Scientist: A phenylalanine on a target helix stands out in a site rich in lysine and arginine. The target is the ribonuclease P protein component from Candidatus Falkowbacteria, and the design is a 66-residue minibinder.

The target reads: MLPKENRITKKNEFDAFFGKEFKRAGGYSVSSKNFVIKSIMKKDGKSRIGFIINTKVDKRASVRNKIKRQVREVFHMNLNNLKKTVEILVVIQKGAKSLDFGQIEEEIVDLLKKMQLL

The binder starts as: MKELSVEEYKELFEKFKKVKSIEEIKKLAKDYGVILYPGEDPDESEEMRWKNAMYAFLAEYEEALN

Here is the predicted structure of the unmutated complex.
């Protein structure tokens, strides 16, 4: 389970990933058909990750919660391997509901490598 | 996805930054014609579920602009 100290929890911290402030902070974004990953570099502290799932993935909360838990676990497994200290927002897209855990892990790891974080 | 203009999206986000309650989130969504689908994640408070529903809409809108 991803530790609470490594989770984005405050609204103003989520707000930083949207609008002009994201670009002005030097925010960087990569995407695949199933995920968008946004990052903002930190000077110090610990890396933290927030998770947003699109309601169009499935209207059932239980389905969305299972997918979110799987994605969160991938970040827990890779937390100590991140090359830089970052704030990350993960946006889970519609196609993610058809993926198993190994496919989720592979796709997210590939995106993190594209961001030079793994 | 609702067909907000870029200016309406910017207004929505600026107002969303200032909301303090679930009722304000609901009113804001209604004012802009946005339908929100909060989850029932046991690791999230009810307030966080409503905030995340709005963030999901905002993220989807920004992806559509690109």
């Amino acid at each position: 389970m991803l530790p609470k100290e490594n989770r984005i929890t405050k609204k103003n911290e989520f707000d930083a990933f949207f609008g002009k402030e994201f670009k002005r902070a030097g925010g960087y974004s990569v995407s695949s058909k199933n995920f968008v990953i946004k990052s903002i570099m930190k000077k110090d502290g610990k890396s933290r990750i927030g998770f947003i799932i699109n309601t169009k993935v499935d209207k059932r909360a239980s389905v969305r919660n299972k997918i979110k838990r799987q994605v969160r676990e991938v970040f827990h497994m890779n937390l100590n391997n991140l090359k830089k200290t970052v704030e990350i927002l993960v946006v889970i897209q519609k196609g993610a509901k058809s993926l198993d855990f190994g496919q989720i892990e592979e796709e997210i790891v590939d995106l993190l490598k594209k961001m030079q974080l793994l | 996805m609702k067909e907000l203009s870029v200016e309406e999206y910017k207004e929505l986000f600026e107002k969303f930054k200032k909301v303090k309650s679930i009722e304000e989130i609901k009113k804001l969504a209604k004012d802009y014609g946005v339908i929100l689908y909060p989850g029932e994640d046991p690791d999230e408070s009810e307030e966080m579920r409503w905030k995340n529903a709005m963030y999901a809409f905002l993220a989807e809108y920004e992806e559509a602009l690109n």

Colleague: Every structure and binding effect here is computed, not measured. That phenylalanine is target F18, which lies against the binder's first and third helices.

Scientist: Would a variant with F to M at position 16 and Y to W at position 37 outcompete the starting design?

Colleague: No, plausibly it would lose badly. Binder F16, in the first helix, contacts target K11, while loop residue Y37 meets target T55 and R64. The variant has no reliable placement, and neither mutation can be blamed alone.

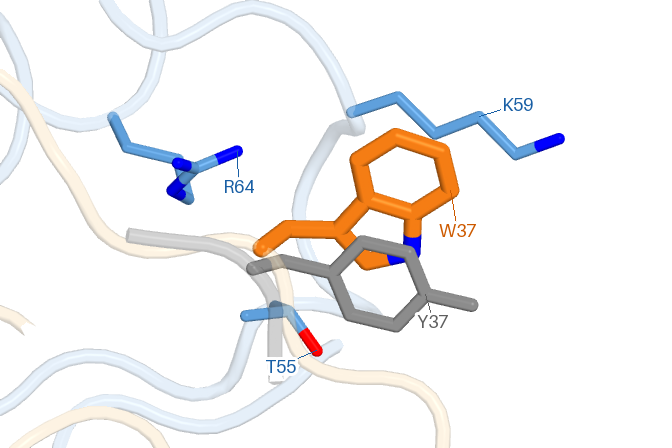
Y to W at position 37, old side chain gray and new orange, with target T55, K59 and R64 in blue. The close-ups each come from a single predicted structure, whose polar contacts are dashed; the description keeps to bonds found in a majority of the models.

Scientist: Assume P to E at position 42. Is binding predicted to drop?

Colleague: No, it's predicted to rise. The loop proline only grazes target N65. Glutamate rests against it and forms a salt bridge with target R69, which probably outweighs the contacts binder E40 loses. This becomes the baseline.

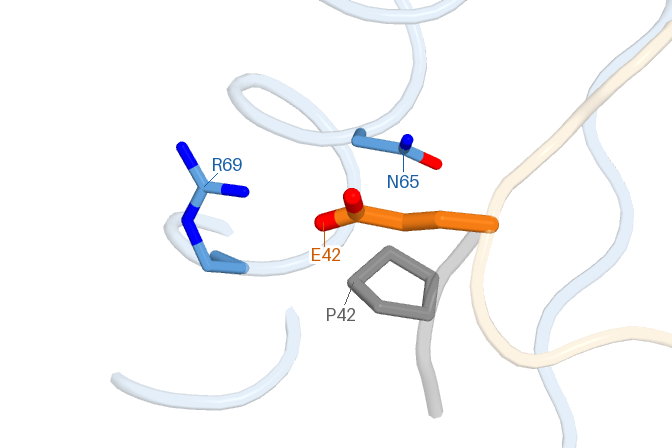
P to E at position 42, with target N65 and R69.

Scientist: Would E to Q at position 40 plus A to D at position 56 make the binder better?

Colleague: Probably not; it looks much worse, with no dependable docking. Binder E40 only skims the target, while A56, in the third helix, sits against target N54. Burying a charge there could be costly, but the mutations aren't separated.

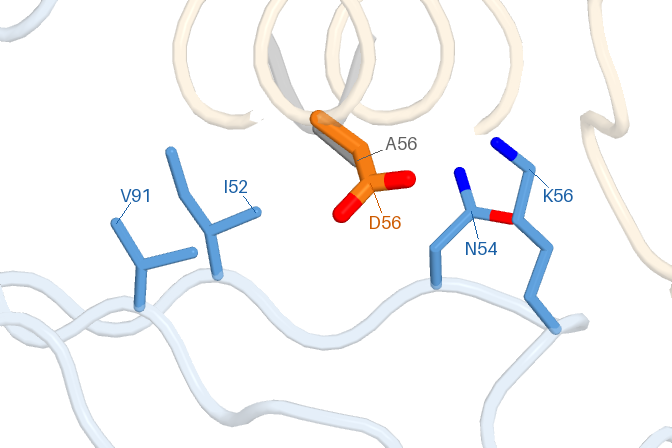
A to D at position 56, with target I52, N54, K56 and V91.

Scientist: If Y to I at position 55 were the only difference, would binding remain the same?

Colleague: No, it's expected to fall sharply, and no convincing complex emerges. This third-helix tyrosine lies against target F14, D15, F18 and I52, hydrogen-bonding to D15 and the K11 backbone. Isoleucine has neither its ring nor its hydroxyl.

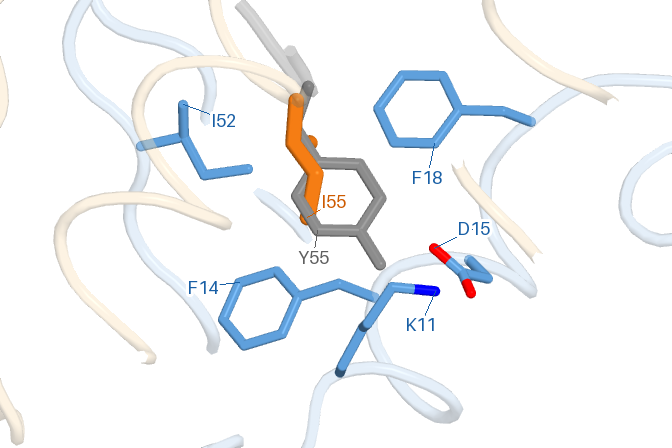
Y to I at position 55, with target K11, F14, D15, F18 and I52.

Scientist: With F to S at position 16 and A to D at position 56, is binding tighter or looser?

Colleague: Much looser, in the prediction, with the binder's placement uncertain. Serine removes the ring against target K11, and aspartate puts a charge by target N54. Either could be responsible.

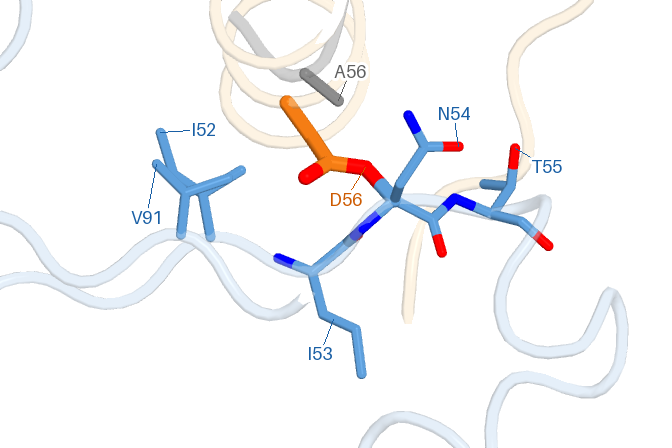
A to D at position 56, with target I52, N54, T55 and V91.

Scientist: Would D to E at position 43 with E to K at position 63 outcompete the baseline?

Colleague: Yes, plausibly it would, and both carry forward. Binder K63, late in the third helix, keeps contact with target S31 and V36 and adds hydrogen bonds to the S32 and K33 backbone. Binder E43 merely brushes target N65, where aspartate has no stable contact, and binder E42 loses its salt bridge.

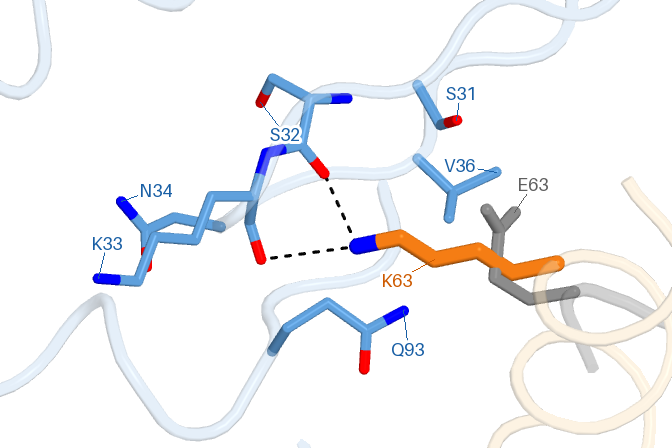
E to K at position 63, with target S31, S32, K33 and V36.

Scientist: Suppose we introduce F to Q at position 13. Does predicted binding drop?

Colleague: Yes, it's predicted to drop. The first-helix ring covers target D15, F18 and G19, whereas glutamine hardly reaches the last two. New hydrogen bonds from binder E14 and K17 apparently can't replace that packing.

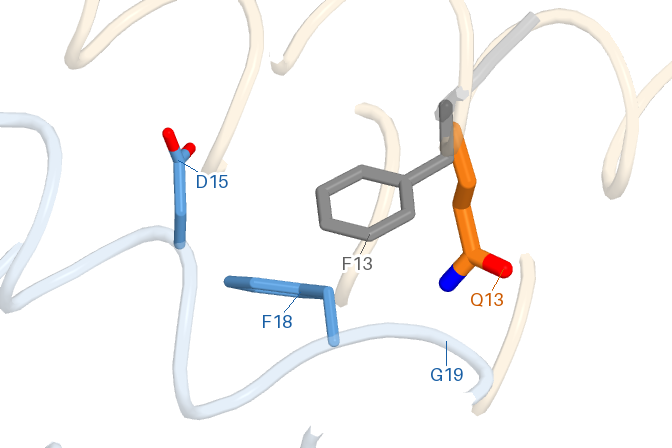
F to Q at position 13, with target D15, F18 and G19.

Scientist: Would E to R at position 62 improve the binder?

Colleague: Probably not; it looks far worse and finds no settled position. Binder E62 leans on target F18 and pairs with K38. Arginine would likely turn that attraction into repulsion.

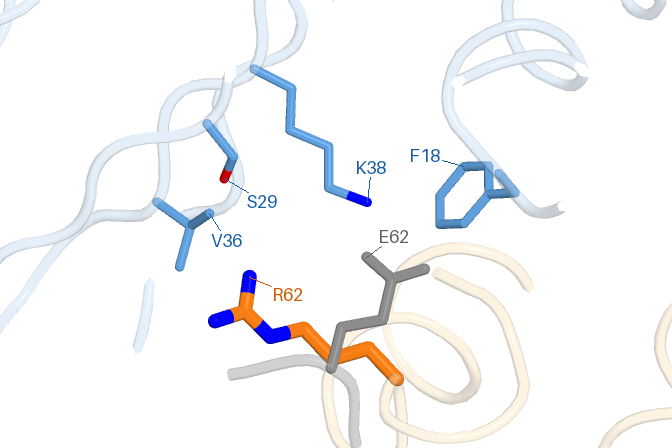
E to R at position 62, with target F18, V36 and K38.

Scientist: With only K to M at position 17, would binding stay the same?

Colleague: No, modelled binding decreases greatly. The first-helix lysine touches target D15, forms a salt bridge with E21 and makes a backbone hydrogen bond to K11. Methionine just grazes D15, and binder F16 also loses hold of target K11, suggesting that this stretch shifts.

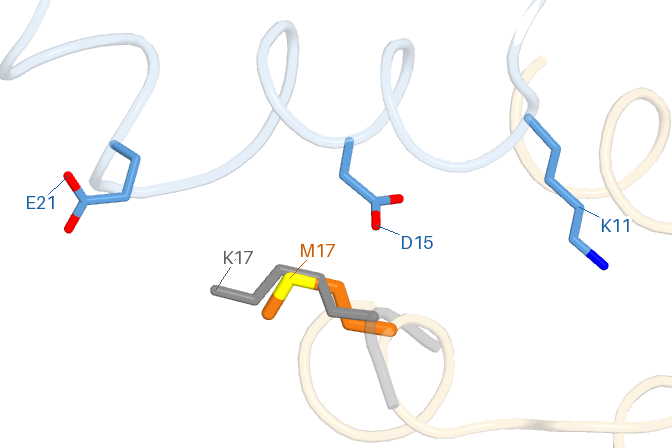
K to M at position 17, with target K11, D15 and E21.

Scientist: Is the variant with K to E at position 63 tighter or looser than the baseline?

Colleague: Looser, as computed. This reversal keeps binder E43, so it isolates the lysine's contribution. Glutamate hydrogen-bonds to target S31 but loses the S32 and K33 backbone, presumably because it cannot donate to carbonyls as lysine can.

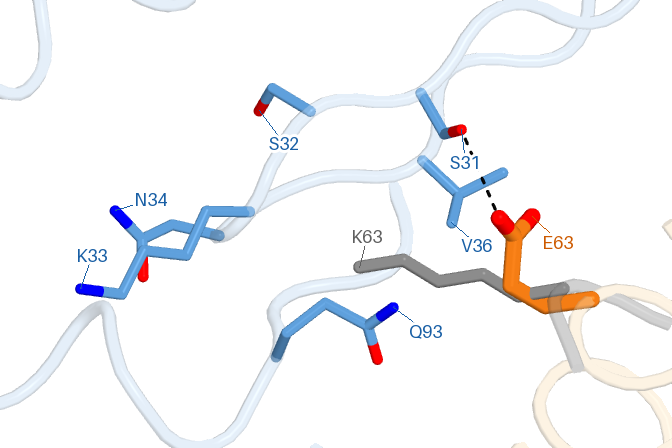
K to E at position 63, with target S31, S32, K33 and V36.

Scientist: Would F to T at position 16 with E to F at position 60 outcompete the baseline?

Colleague: No, plausibly it would lose heavily, with no trustworthy bound arrangement. It gives up both the ring against target K11 and the third-helix acid paired with target K56, so their costs can't be told apart.

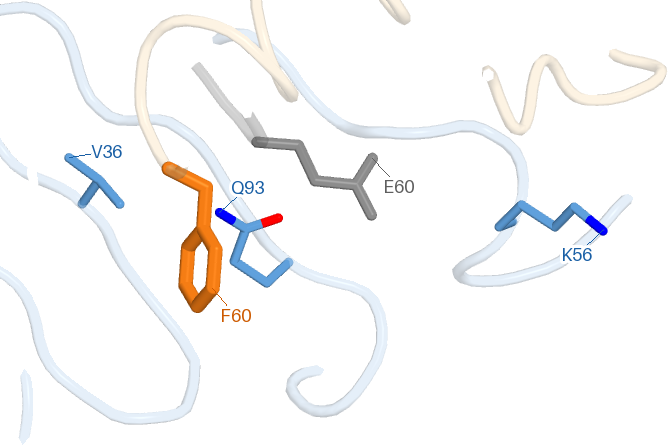
E to F at position 60, with target V36, K56 and Q93.

Scientist: Assume E to Y at position 44. Is binding predicted to drop?

Colleague: No, it's predicted to rise. This loop position trades a salt bridge with target K68 for packing against T9 and F14 and a hydrogen bond to the F51 backbone. Tyrosine seems to suit a nonpolar patch with a polar edge. Binder E42 also regains target N65 and R69. This is the new baseline.

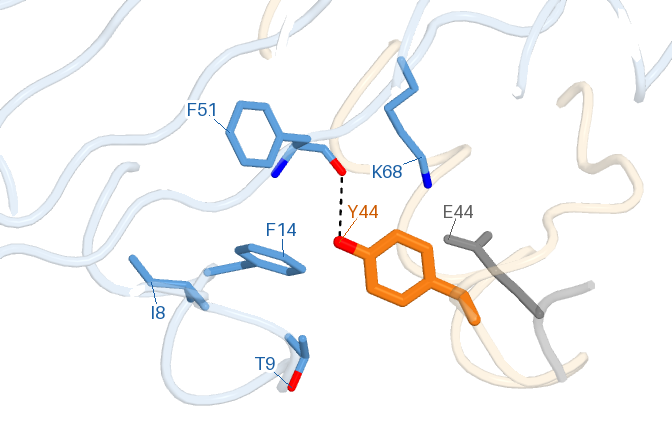
E to Y at position 44, with target T9, F14, F51 and K68.

Scientist: Would E to Q at position 40, alone, make the binder better?

Colleague: Probably not; it looks much worse. Both loop residues make a backbone hydrogen bond to target R64, and although binder Y44 slips off target F14, the contacts hardly explain so large a loss. Negative charge may matter beside this basic helix.

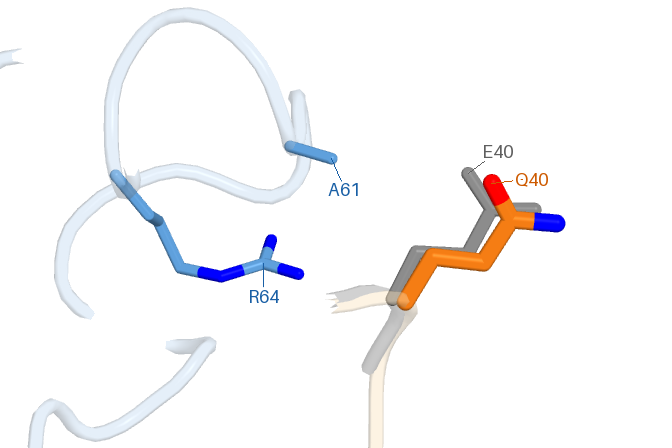
E to Q at position 40, with target A61 and R64.

Scientist: If V to I at position 19 were the only difference, would binding remain the same?

Colleague: Yes, it's expected to stay about level. The loop valine scarcely meets target K11, and isoleucine makes no lasting contact, so the position seems peripheral. The baseline keeps valine.

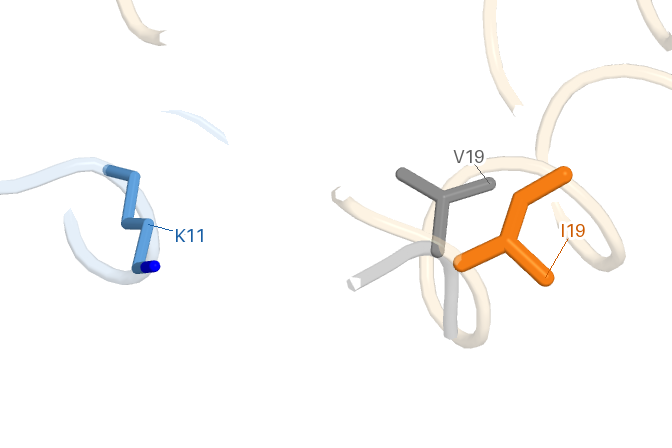
V to I at position 19, with target K11.

Scientist: Does Y to L at position 55 give a tighter or a looser binder?

Colleague: A far looser one, by prediction. Leucine still touches target F14, F18 and I52, but loses the hydrogen bonds to K11 and D15. Nonpolar packing alone appears insufficient.

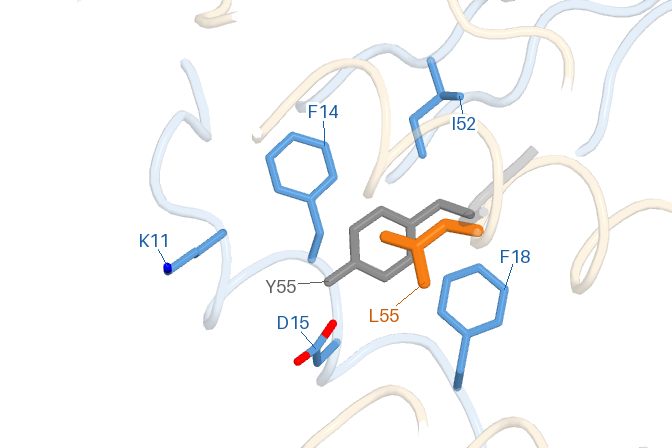
Y to L at position 55, with target K11, F14, D15, F18 and I52.

Scientist: Would Y to N at position 55 outcompete the baseline?

Colleague: No, plausibly it would lose by a wide margin, with no clear binding mode. Asparagine can hydrogen-bond, but is probably too short to reach tyrosine's partners or fill its space.

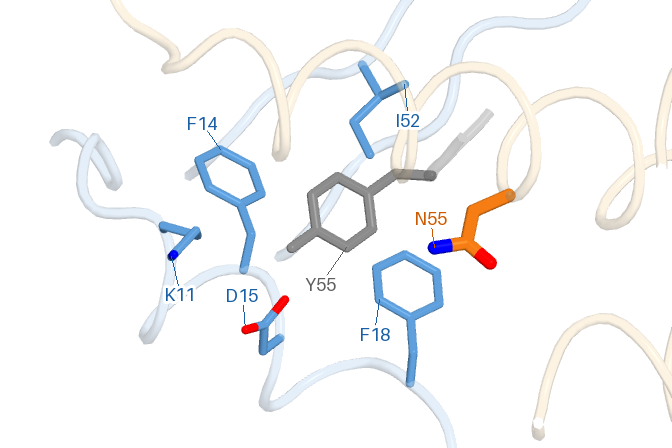
Y to N at position 55, with target K11, F14, D15, F18 and I52.

Scientist: Take K to Y at position 17 with E to D at position 42. Is binding predicted to drop?

Colleague: Yes, it's predicted to drop. Binder Y17 keeps contact with target D15 but loses the hydrogen bond to K11. The shorter binder D42 still touches target N65 but loses the salt bridges to R69 and R72. Both may contribute.

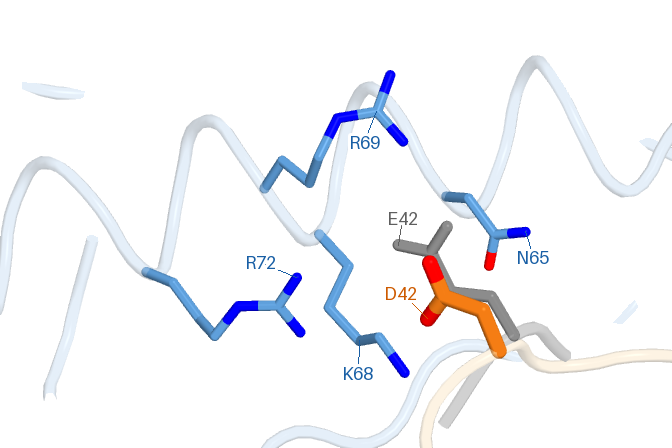
E to D at position 42, with target N65, K68, R69 and R72.

Scientist: Would K to Q at position 51 make the binder better?

Colleague: Probably not; it looks essentially unchanged. Either side chain rests against target K11 from the third helix, so the charge seems dispensable. Lysine stays.

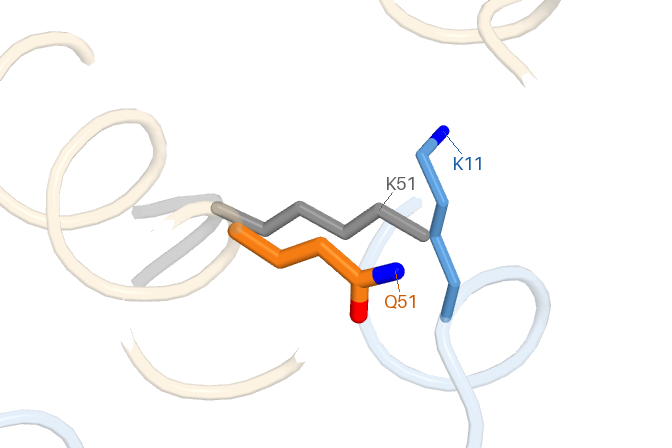
K to Q at position 51, with target K11.

Scientist: Which design comes out best?

Colleague: The one carrying P to E at position 42, D to E at position 43, E to Y at position 44 and E to K at position 63. It is predicted to bind far better than the start, with a confidently modelled interface.

Its sequence is: MKELSVEEYKELFEKFKKVKSIEEIKKLAKDYGVILYPGEDEEYSEEMRWKNAMYAFLAEYEKALN

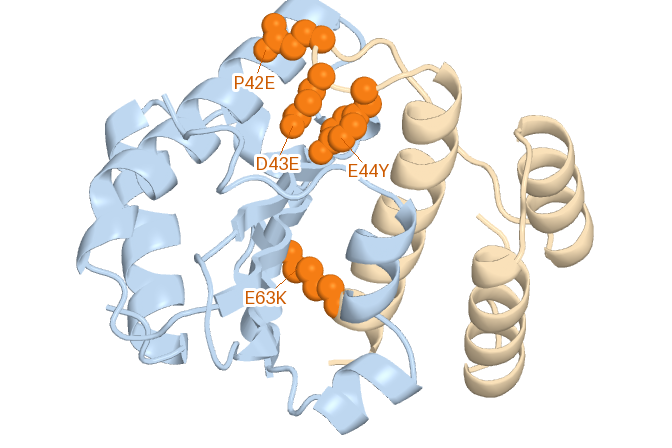
The whole final complex, target pale blue and binder pale orange, with side chains that differ from the start as orange spheres.

Scientist: So what does this target want from a binder?

Colleague: The predictions favor aromatic residues around target F14 and F18: tyrosines at binder positions 55 and 44, which both pack and hydrogen-bond, and phenylalanine at 13. They favor glutamates at binder positions 40 and 42 facing the target's basic helix, and at 62 facing target K38. Lysine suits binder position 17, near target D15, and 63, beside exposed target backbone.

They argue against smaller side chains at binder position 55, neutralizing 40 or 17, and reversing the charge at 62 or 63. Keeping binder F16, Y37, A56 and E60 looks prudent, though that evidence comes only from paired mutations.